# Reading a helical minibinder against a BrnT family toxin, one design at a time

The target, a BrnT family toxin from Pseudomonadota: MKIEYDTLKNQRNIAERSIDFNSVKDFDFATAFFFIDKRKSYPEIRYIAVGYLKKRLHVLCFSKINNGIRVISFRKANAREGVKYEKLLTLD

The starting binder, a 91-residue minibinder: RKKRRLLLWLIQNFFMAEFFAKIANDSETFKMVLRMYKNYLRFLDSFLEEMEKDKAEFSKEELKEVRKSYKNFKKQYKELKKEYKKFKKKQ

Co-folded model of the target and the binder:
Amino acid sequence: MKIEYDTLKNQRNIAERSIDFNSVKDFDFATAFFFIDKRKSYPEIRYIAVGYLKKRLHVLCFSKINNGIRVISFRKANAREGVKYEKLLTLD
Amino acid sequence: RKKRRLLLWLIQNFFMAEFFAKIANDSETFKMVLRMYKNYLRFLDSFLEEMEKDKAEFSKEELKEVRKSYKNFKKQYKELKKEYKKFKKKQ
Repeated sequence: MKIEYDTLKNQRNIAERSIDFNSVKDFDFATAFFFIDKRKSYPEIRYIAVGYLKKRLHVLCFSKINNGIRVISFRKANAREGVKYEKLLTLD
Repeated sequence: RKKRRLLLWLIQNFFMAEFFAKIANDSETFKMVLRMYKNYLRFLDSFLEEMEKDKAEFSKEELKEVRKSYKNFKKQYKELKKEYKKFKKKQ
């Protein structure tokens, strides 16, 4: 699939977080949980995926494009998000 | 209430899998989508077992709708496997 992003945002993300948006190709979508981002009224629907990049839980914000996704942000999950992810894996 | 939230998130995951299936045009995307369907179907199957135990929280109509969705996603998974086999033969 096509991976789009703002080049300047990616450069900042690499400099500040050591995460290249291109690494989304290694993100584990199969075990991720998806949500619609309702924090703001966006011109297009934004999605949040919580899942693993290698062995570390991450949070991916993206939108749909014709043949892929546009990456808006990509970062490590914090402890609170990790707890929420674990609760989603249990049915109790 | 927890189980309803899990159901909503699982349905959201399948909508996303349907999107990726629609745009799949390379081997890595096909493999990703097949893993998404396989994993989400396994989770939904376990969830259906829990819904049957907790009939006080889930109505007969809700259980019927989720079973219909499960059958539909399972059919989609079978078709996607056929599509991937055809894709591989063209490579």

BrnT proteins are the toxin half of bacterial toxin–antitoxin pairs. The site on this one is a largely greasy face. Its strands supply F33, F34, F35, I36, Y47, F62, I65 and I69, with the positive charge of K64 among them. Around that face lie M1, the F29 to A32 loop, the acidic D26 and D28, and the chain end at L88, L91 and D92.

The binder meets this face with two helices. Helix 1 runs from K2 to I23, with L6, W9, M16, F19, F20 and I23 packing on the target and N13 hydrogen-bonding to the backbone of A32 and F34. Helix 2 covers the F29 and A30 region with M32, R35, M36, N39 and Y40.

Structures and binding outcomes alike are computer predictions; no laboratory measurement stands behind them. Each design below is compared with the reference, meaning the best design so far, which at first is the starting binder.

## 1. K2R, L6F, Q12W, N13S

Versus the reference, the design with K2R, L6F, Q12W and N13S is predicted to bind equally well, so the reference stays. All four positions are on helix 1. K2 hydrogen-bonds to the backbone of target D92; R2 forms a salt bridge with D92 instead. L6 packs on L91, and F6 spreads to F33 and L88 as well. Q12 packs on I36, but W12 only grazes the strand there. S13 keeps the bond to F34's backbone and loses the one to A32. Gains at one end may be offsetting losses in the middle.

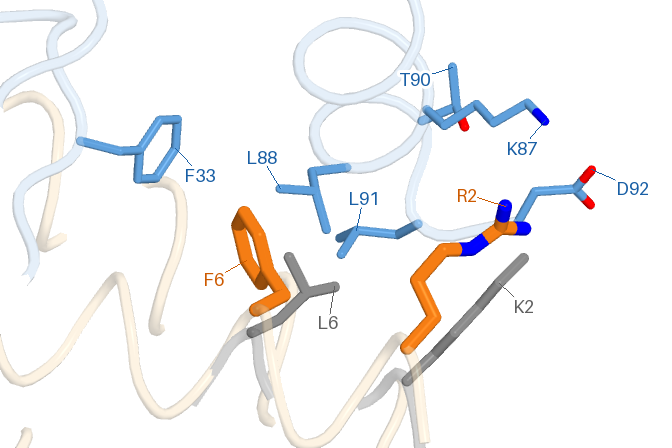
The substitutions K2R and L6F near target residues F33, L88, L91 and D92, with the old side chains in gray, the new ones in orange and the target's residues in blue. These views use one predicted model apiece and draw its polar contacts as dashes; the text goes by what most predictions agree on, which may be fewer bonds.

## 2. L6E, Q12H, F19Y, I23E

Introduced into the reference, L6E, Q12H, F19Y and I23E together give a predicted affinity that is severely compromised. They are not carried forward. In the reference, L6 packs on target L91, Q12 on I36, F19 on K64, and I23 on M1, N67 and G68. The model settles on no reliable placement for the new design, so its contacts can't be read. Two acidic side chains replacing greasy ones on a greasy face are a plausible cause, though the group can't be split.

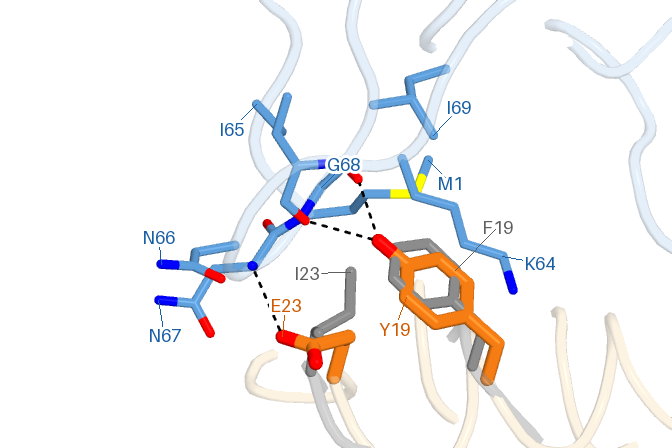
The substitutions F19Y and I23E near target residues M1, K64, N67 and G68.

## 3. M36F

When M36F is introduced into the reference, binding to the target is predicted to be weakened, and the reference is kept. M36 sits on helix 2, packing on target F29, A30 and F34. F36 still covers A30 and F34 but leaves F29. Nearby, N13 loses its hydrogen bond to A32's backbone and Y40 its bond to F29's. F19 gains contact with I69 as F20 gives it up. Phenylalanine is stiffer than methionine, which may explain why the surroundings adjust so poorly.

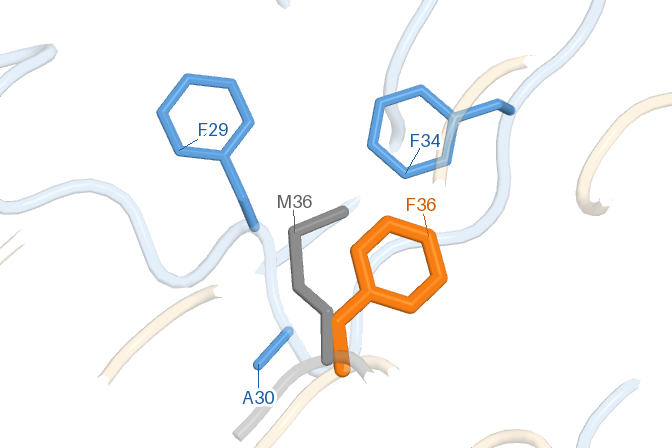
The substitution M36F beside target residues F29, A30 and F34.

## 4. S46R

A change is made to the binder: S46R. The predicted outcome for binding is no change, and the reference stands. S46, on helix 2, makes only slight contact with target L91, while R46 packs against it. Elsewhere, W9 and Y40 gain hydrogen bonds to the backbone of F34 and A32, and F43 reaches F33. In exchange, K2 lets go of D92 and N13 drops its bond to A32. The new contact at L91 seems to be paid for at the other positions.

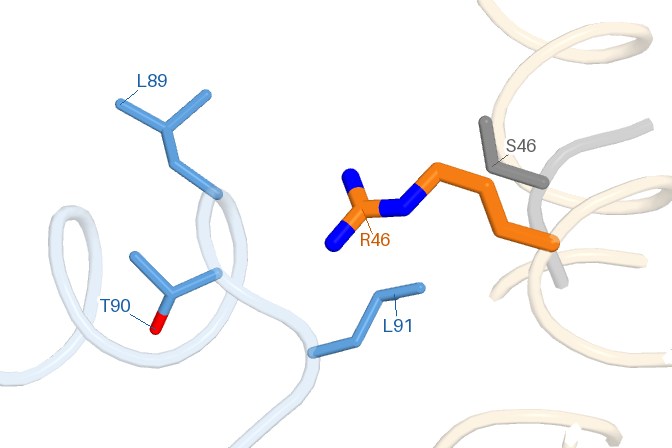
The substitution S46R near target residues L89, T90 and L91.

## 5. F19R

In this binder, F19R is predicted to reduce binding sharply, so F19 remains in the reference. F19 lies on helix 1 with its ring against target K64. With arginine there, the model no longer gives a dependable pose, and the new contacts are unknown. The likely trouble is the exchange of an aromatic ring for a positive charge beside a lysine that is itself positive.

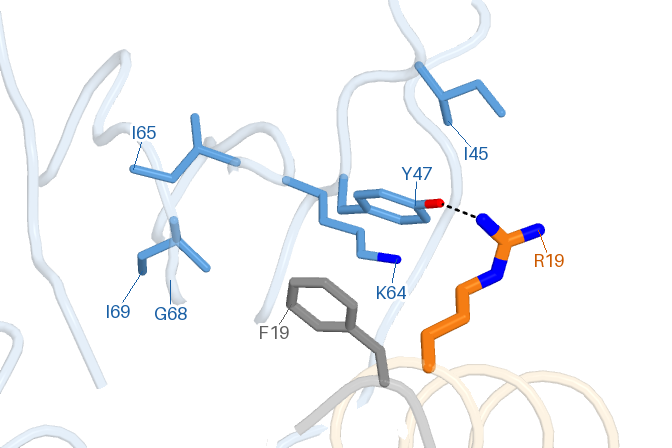
The substitution F19R near target residues Y47, K64, I65 and I69.

## 6. F19M

The sequence containing F19M is predicted to bind the target more loosely, and the reference is unchanged. This time the pose holds, and M19 still packs on target K64. Around it, F20 gains contact with F62 while M16 loses K64. Since methionine is greasy too, grease alone doesn't seem to be enough here. An aromatic ring can interact favorably with a positive charge, which may be what is missing.

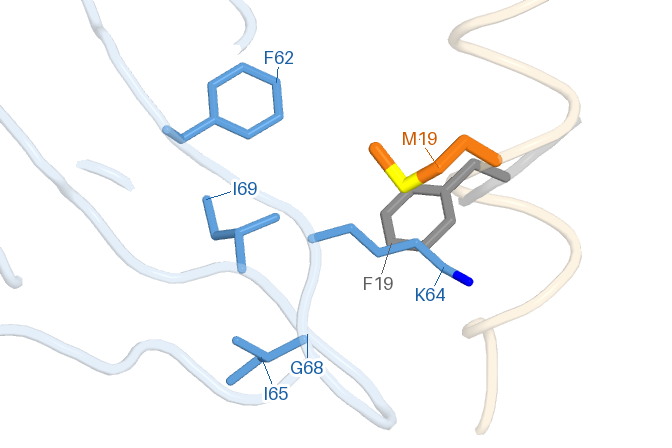
The substitution F19M near target residues F62, K64, I65 and I69.

## 7. L6H, Q12N, D26T, Y40H

Versus the reference, the design with L6H, Q12N, D26T and Y40H is predicted to bind equally well, and it is not adopted. H6 packs on target L88 and L91 and hydrogen-bonds to L88's backbone. N12 trades packing on I36 for a hydrogen bond to F34's backbone. T26, in the loop between the helices, loses D26's bond to M1, and H40 loses Y40's bond to F29. F43 picks up F33 and L89, while K2 and T29 lose their contacts with D92 and M1. New polar contacts on helix 1 may balance those lost elsewhere.

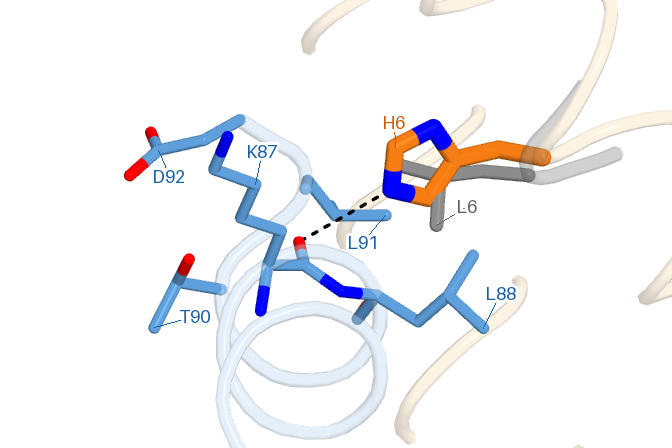
The substitution L6H near target residues L88, L91 and D92.

## 8. W9M, Q12T, F15E, E28K

Introduced into the reference, W9M, Q12T, F15E and E28K together give a predicted affinity that is improved. This design becomes the new reference. W9 packs on target L88, whereas M9 packs on F33 and F35. T12 moves from I36 to F34, F35 and Y47. Position 15 has no steady contact before or after. At the start of helix 2, E28 touches nothing, but K28 forms a salt bridge with D26 and hydrogen-bonds to K25's backbone. F43 also gains F33 and L91. A positive charge facing an acidic residue makes sense, but the four substitutions came together and none can claim the gain.

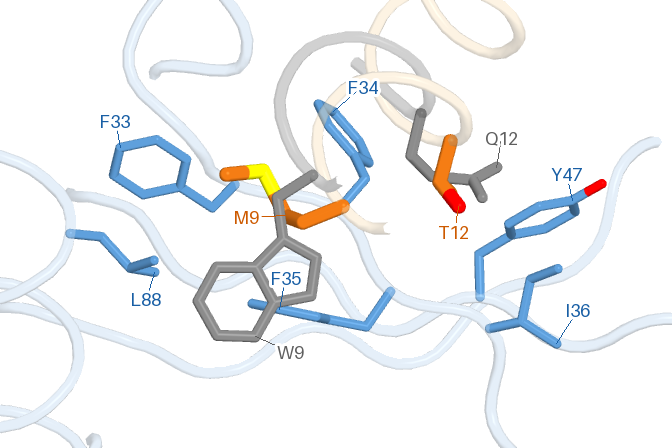
The substitutions W9M and Q12T near target residues F33, F34, F35, Y47 and L88.

## 9. N13E, M36R, Y40P, F47Y

When N13E, M36R, Y40P and F47Y are introduced into the reference, binding to the target is predicted to be greatly weakened, so the reference stays as it was. E13 keeps the hydrogen bond to target F34's backbone but not the packing. R36 hydrogen-bonds to the backbone of F29, A30 and A32, yet no longer packs on F29. P40 loses Y40's bond to A32, and the binder's Y47 has no steady contact. F19 and F20 also lose G68 and I69. Proline is generally disruptive inside a helix, so Y40P is a reasonable suspect, though not an isolated one.

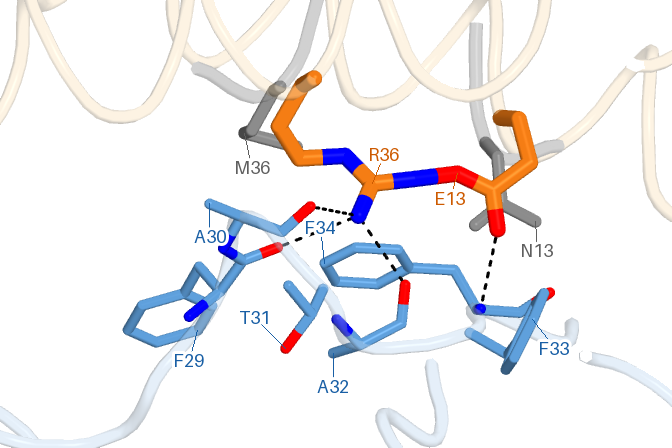
The substitutions N13E and M36R near target residues F29, A30, A32, F33 and F34.

## 10. L6A, M9Q, I23T, M32I

A change is made to the binder: L6A, M9Q, I23T and M32I. The predicted outcome for binding is a decline, and the reference is retained. A6 hardly reaches target L88 and L91. Q9 still covers F33 and F35, adding L88 and a hydrogen bond to F34's backbone. T23 keeps N67 but loses M1 and G68, while I32 stays on F29. T12 also slips off F35 and Y47. The shared theme is less greasy surface at positions 6 and 23, which may outweigh the added polar contacts.

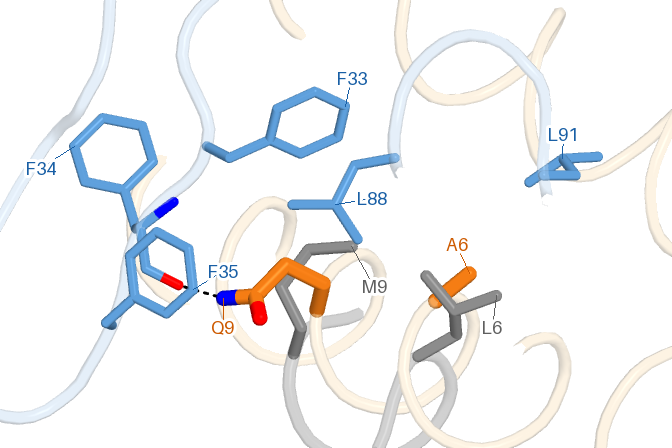
The substitutions L6A and M9Q near target residues F33, F34, F35, L88 and L91.

## 11. F19Y

In this binder, F19Y is not predicted to alter binding, and F19 stays in the reference. Y19 keeps the packing on target K64 and G68 and adds hydrogen bonds to the backbone of I65 and G68. Away from the site of change, L6 loses L91. The ring is preserved, which may be why tyrosine is tolerated, but its extra hydrogen bonds bring no predicted gain.

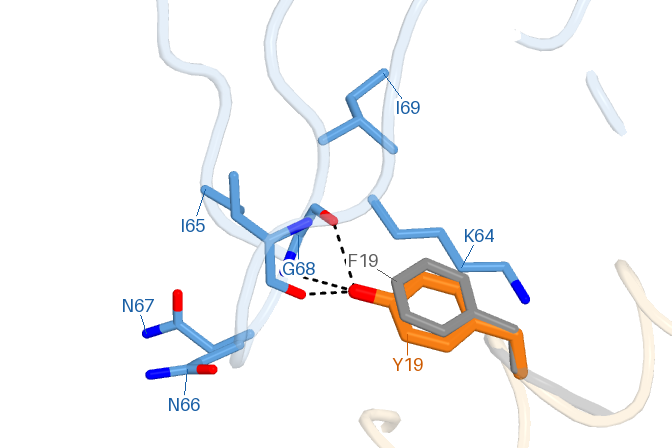
The substitution F19Y near target residues K64, I65 and G68.

## 12. F43V

The sequence containing F43V is predicted to bind the target more loosely, so the reference keeps F43. On helix 2, F43 bridges target F33 and L91. V43 holds on to L91 but loses F33. M9 gains L88, while I23 lets go of M1 and G68 and D26 loses its hydrogen bond to M1. Valine is probably too small to fill the space between both residues.

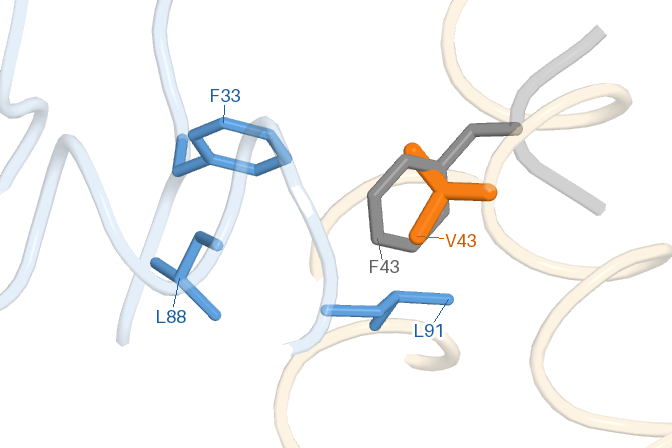
The substitution F43V near target residues F33, L88 and L91.

## 13. F20M, D26G, R35K, F43M

Versus the reference, the design with F20M, D26G, R35K and F43M is predicted to bind equally well, and the reference is left alone. M20 keeps target M1 and F29 but loses F34 and I69. G26 has no side chain to bond with M1. K35 still packs on A30 without R35's salt bridge to D28. M43 retains both F33 and L91, which suggests that size matters more than aromaticity at position 43. The contacts otherwise show mostly losses and don't explain why binding holds up.

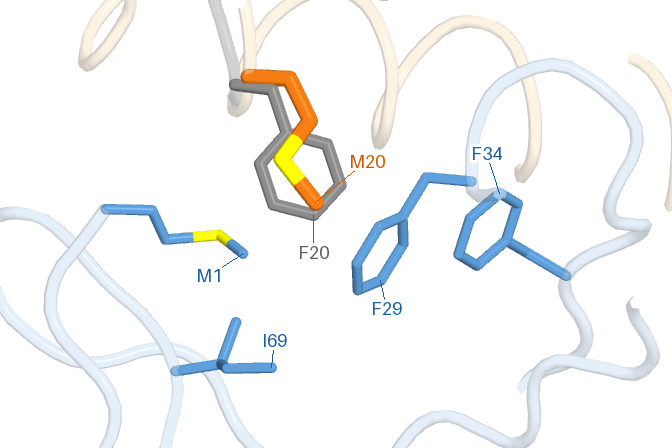
The substitution F20M near target residues M1, F29, F34 and I69.

## 14. N25D

Introduced into the reference, N25D gives a predicted affinity that is conserved, and the reference does not change. Residue 25 is in the loop between the helices, and both N25 and D25 make only marginal contact with target M1. L6 loses L91 and T29 its hydrogen bond to M1's backbone. With so little contact at position 25 itself, a small effect is unsurprising.

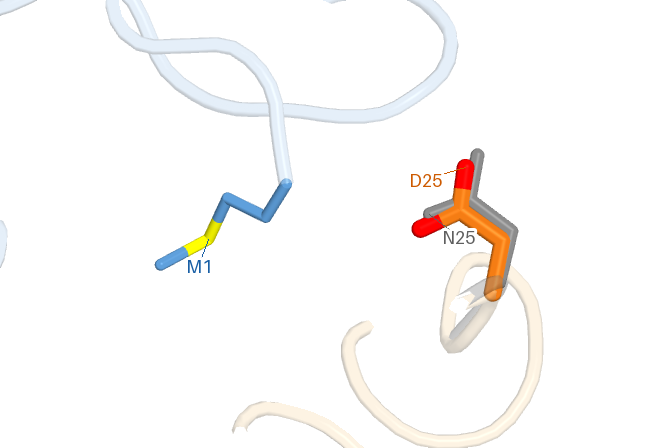
The substitution N25D beside target residue M1.

## 15. E50K

When E50K is introduced into the reference, binding to the target is predicted to be improved, and this design becomes the new reference. E50, on helix 2, has no steady contact. K50 packs on target L91 and hydrogen-bonds to its backbone. L6 leaves L91, F19 leaves G68, and K28 loses its salt bridge with D26. Because this is a single substitution, the gain belongs to it, probably through the new hold on L91.

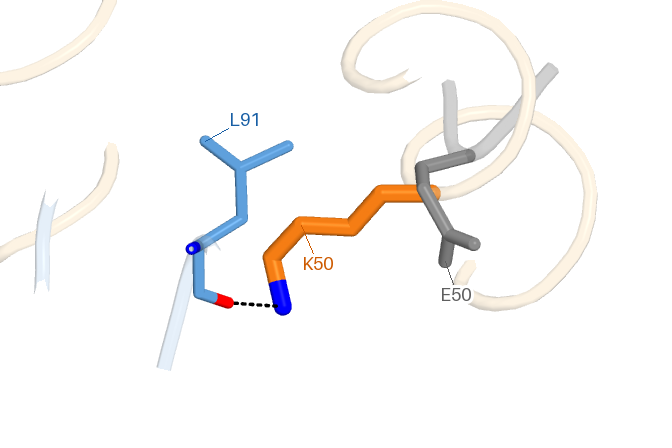
The substitution E50K beside target residue L91.

## 16. M16V

A change is made to the binder: M16V. The predicted outcome for binding is no change, and M16 is kept in the reference. M16, midway along helix 1, packs on target F34, Y47 and F62. V16 keeps the first two and loses F62. F19 regains G68 as F20 gives up F34. Valine is shorter but still greasy, which may be enough here.

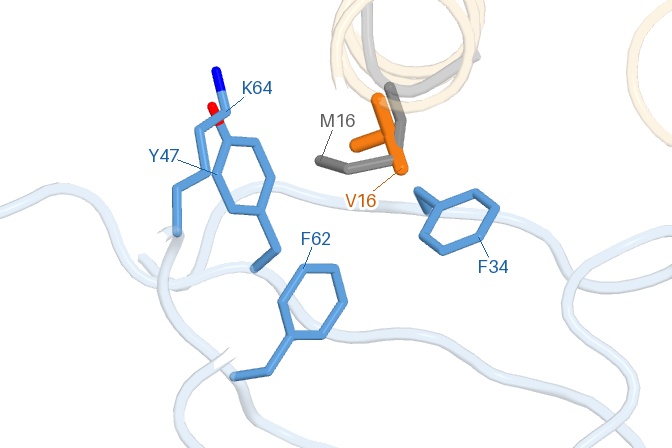
The substitution M16V near target residues F34, Y47, F62 and K64.

## 17. M16T, F19E, T29L, K50V

In this binder, M16T, F19E, T29L and K50V together are predicted to reduce binding sharply, so the reference stands. At stake are M16's packing on target F34, Y47 and F62, F19's on K64, T29's hydrogen bond to M1, and K50's grip on L91. The model gives no trustworthy pose, so the replacements' contacts are unknown. Losing the ring at position 19 is one likely contributor among four.

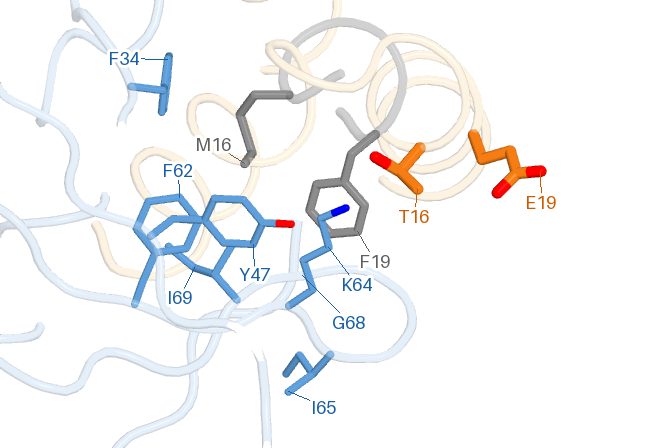
The substitutions M16T and F19E, laid onto the earlier design's pose, near target residues F34, Y47, F62 and K64.

## The best design

The last reference is the best design overall. It carries W9M, Q12T, F15E, E28K and E50K, and is predicted to bind far better than the starting binder: RKKRRLLLMLITNFEMAEFFAKIANDSKTFKMVLRMYKNYLRFLDSFLEKMEKDKAEFSKEELKEVRKSYKNFKKQYKELKKEYKKFKKKQ

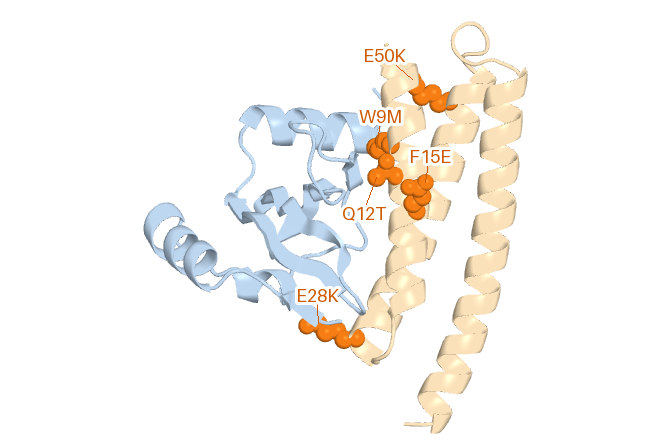
The whole final complex, with the target in pale blue, the binder in pale orange and the side chains that differ from the start as orange spheres.

## What this target wants from a binder

The predictions favor a greasy helix 1 laid across the strands. Position 19 wants an aromatic ring against K64: tyrosine is tolerated, methionine is worse, and arginine is much worse. Position 16 accepts methionine or valine against F34 and Y47. Position 23 appears to want a greasy side chain near M1 and G68, though its polar replacements were only tried in groups. N13 is worth keeping for its hydrogen bond to F34's backbone.

On helix 2, methionine suits position 36, near A30 and F34, better than phenylalanine. Position 43 needs enough bulk to reach both F33 and L91, which valine lacks. At position 50, lysine is the best-supported single improvement, through L91. Lysine at 28, methionine at 9 and threonine at 12 belong to a winning group, so their separate worth is unknown.

What to avoid, on these predictions, is charge in place of the greasy residues facing the strands, and probably proline within helix 2. An added hydrogen bond is no guarantee either: several designs gained them without any predicted benefit.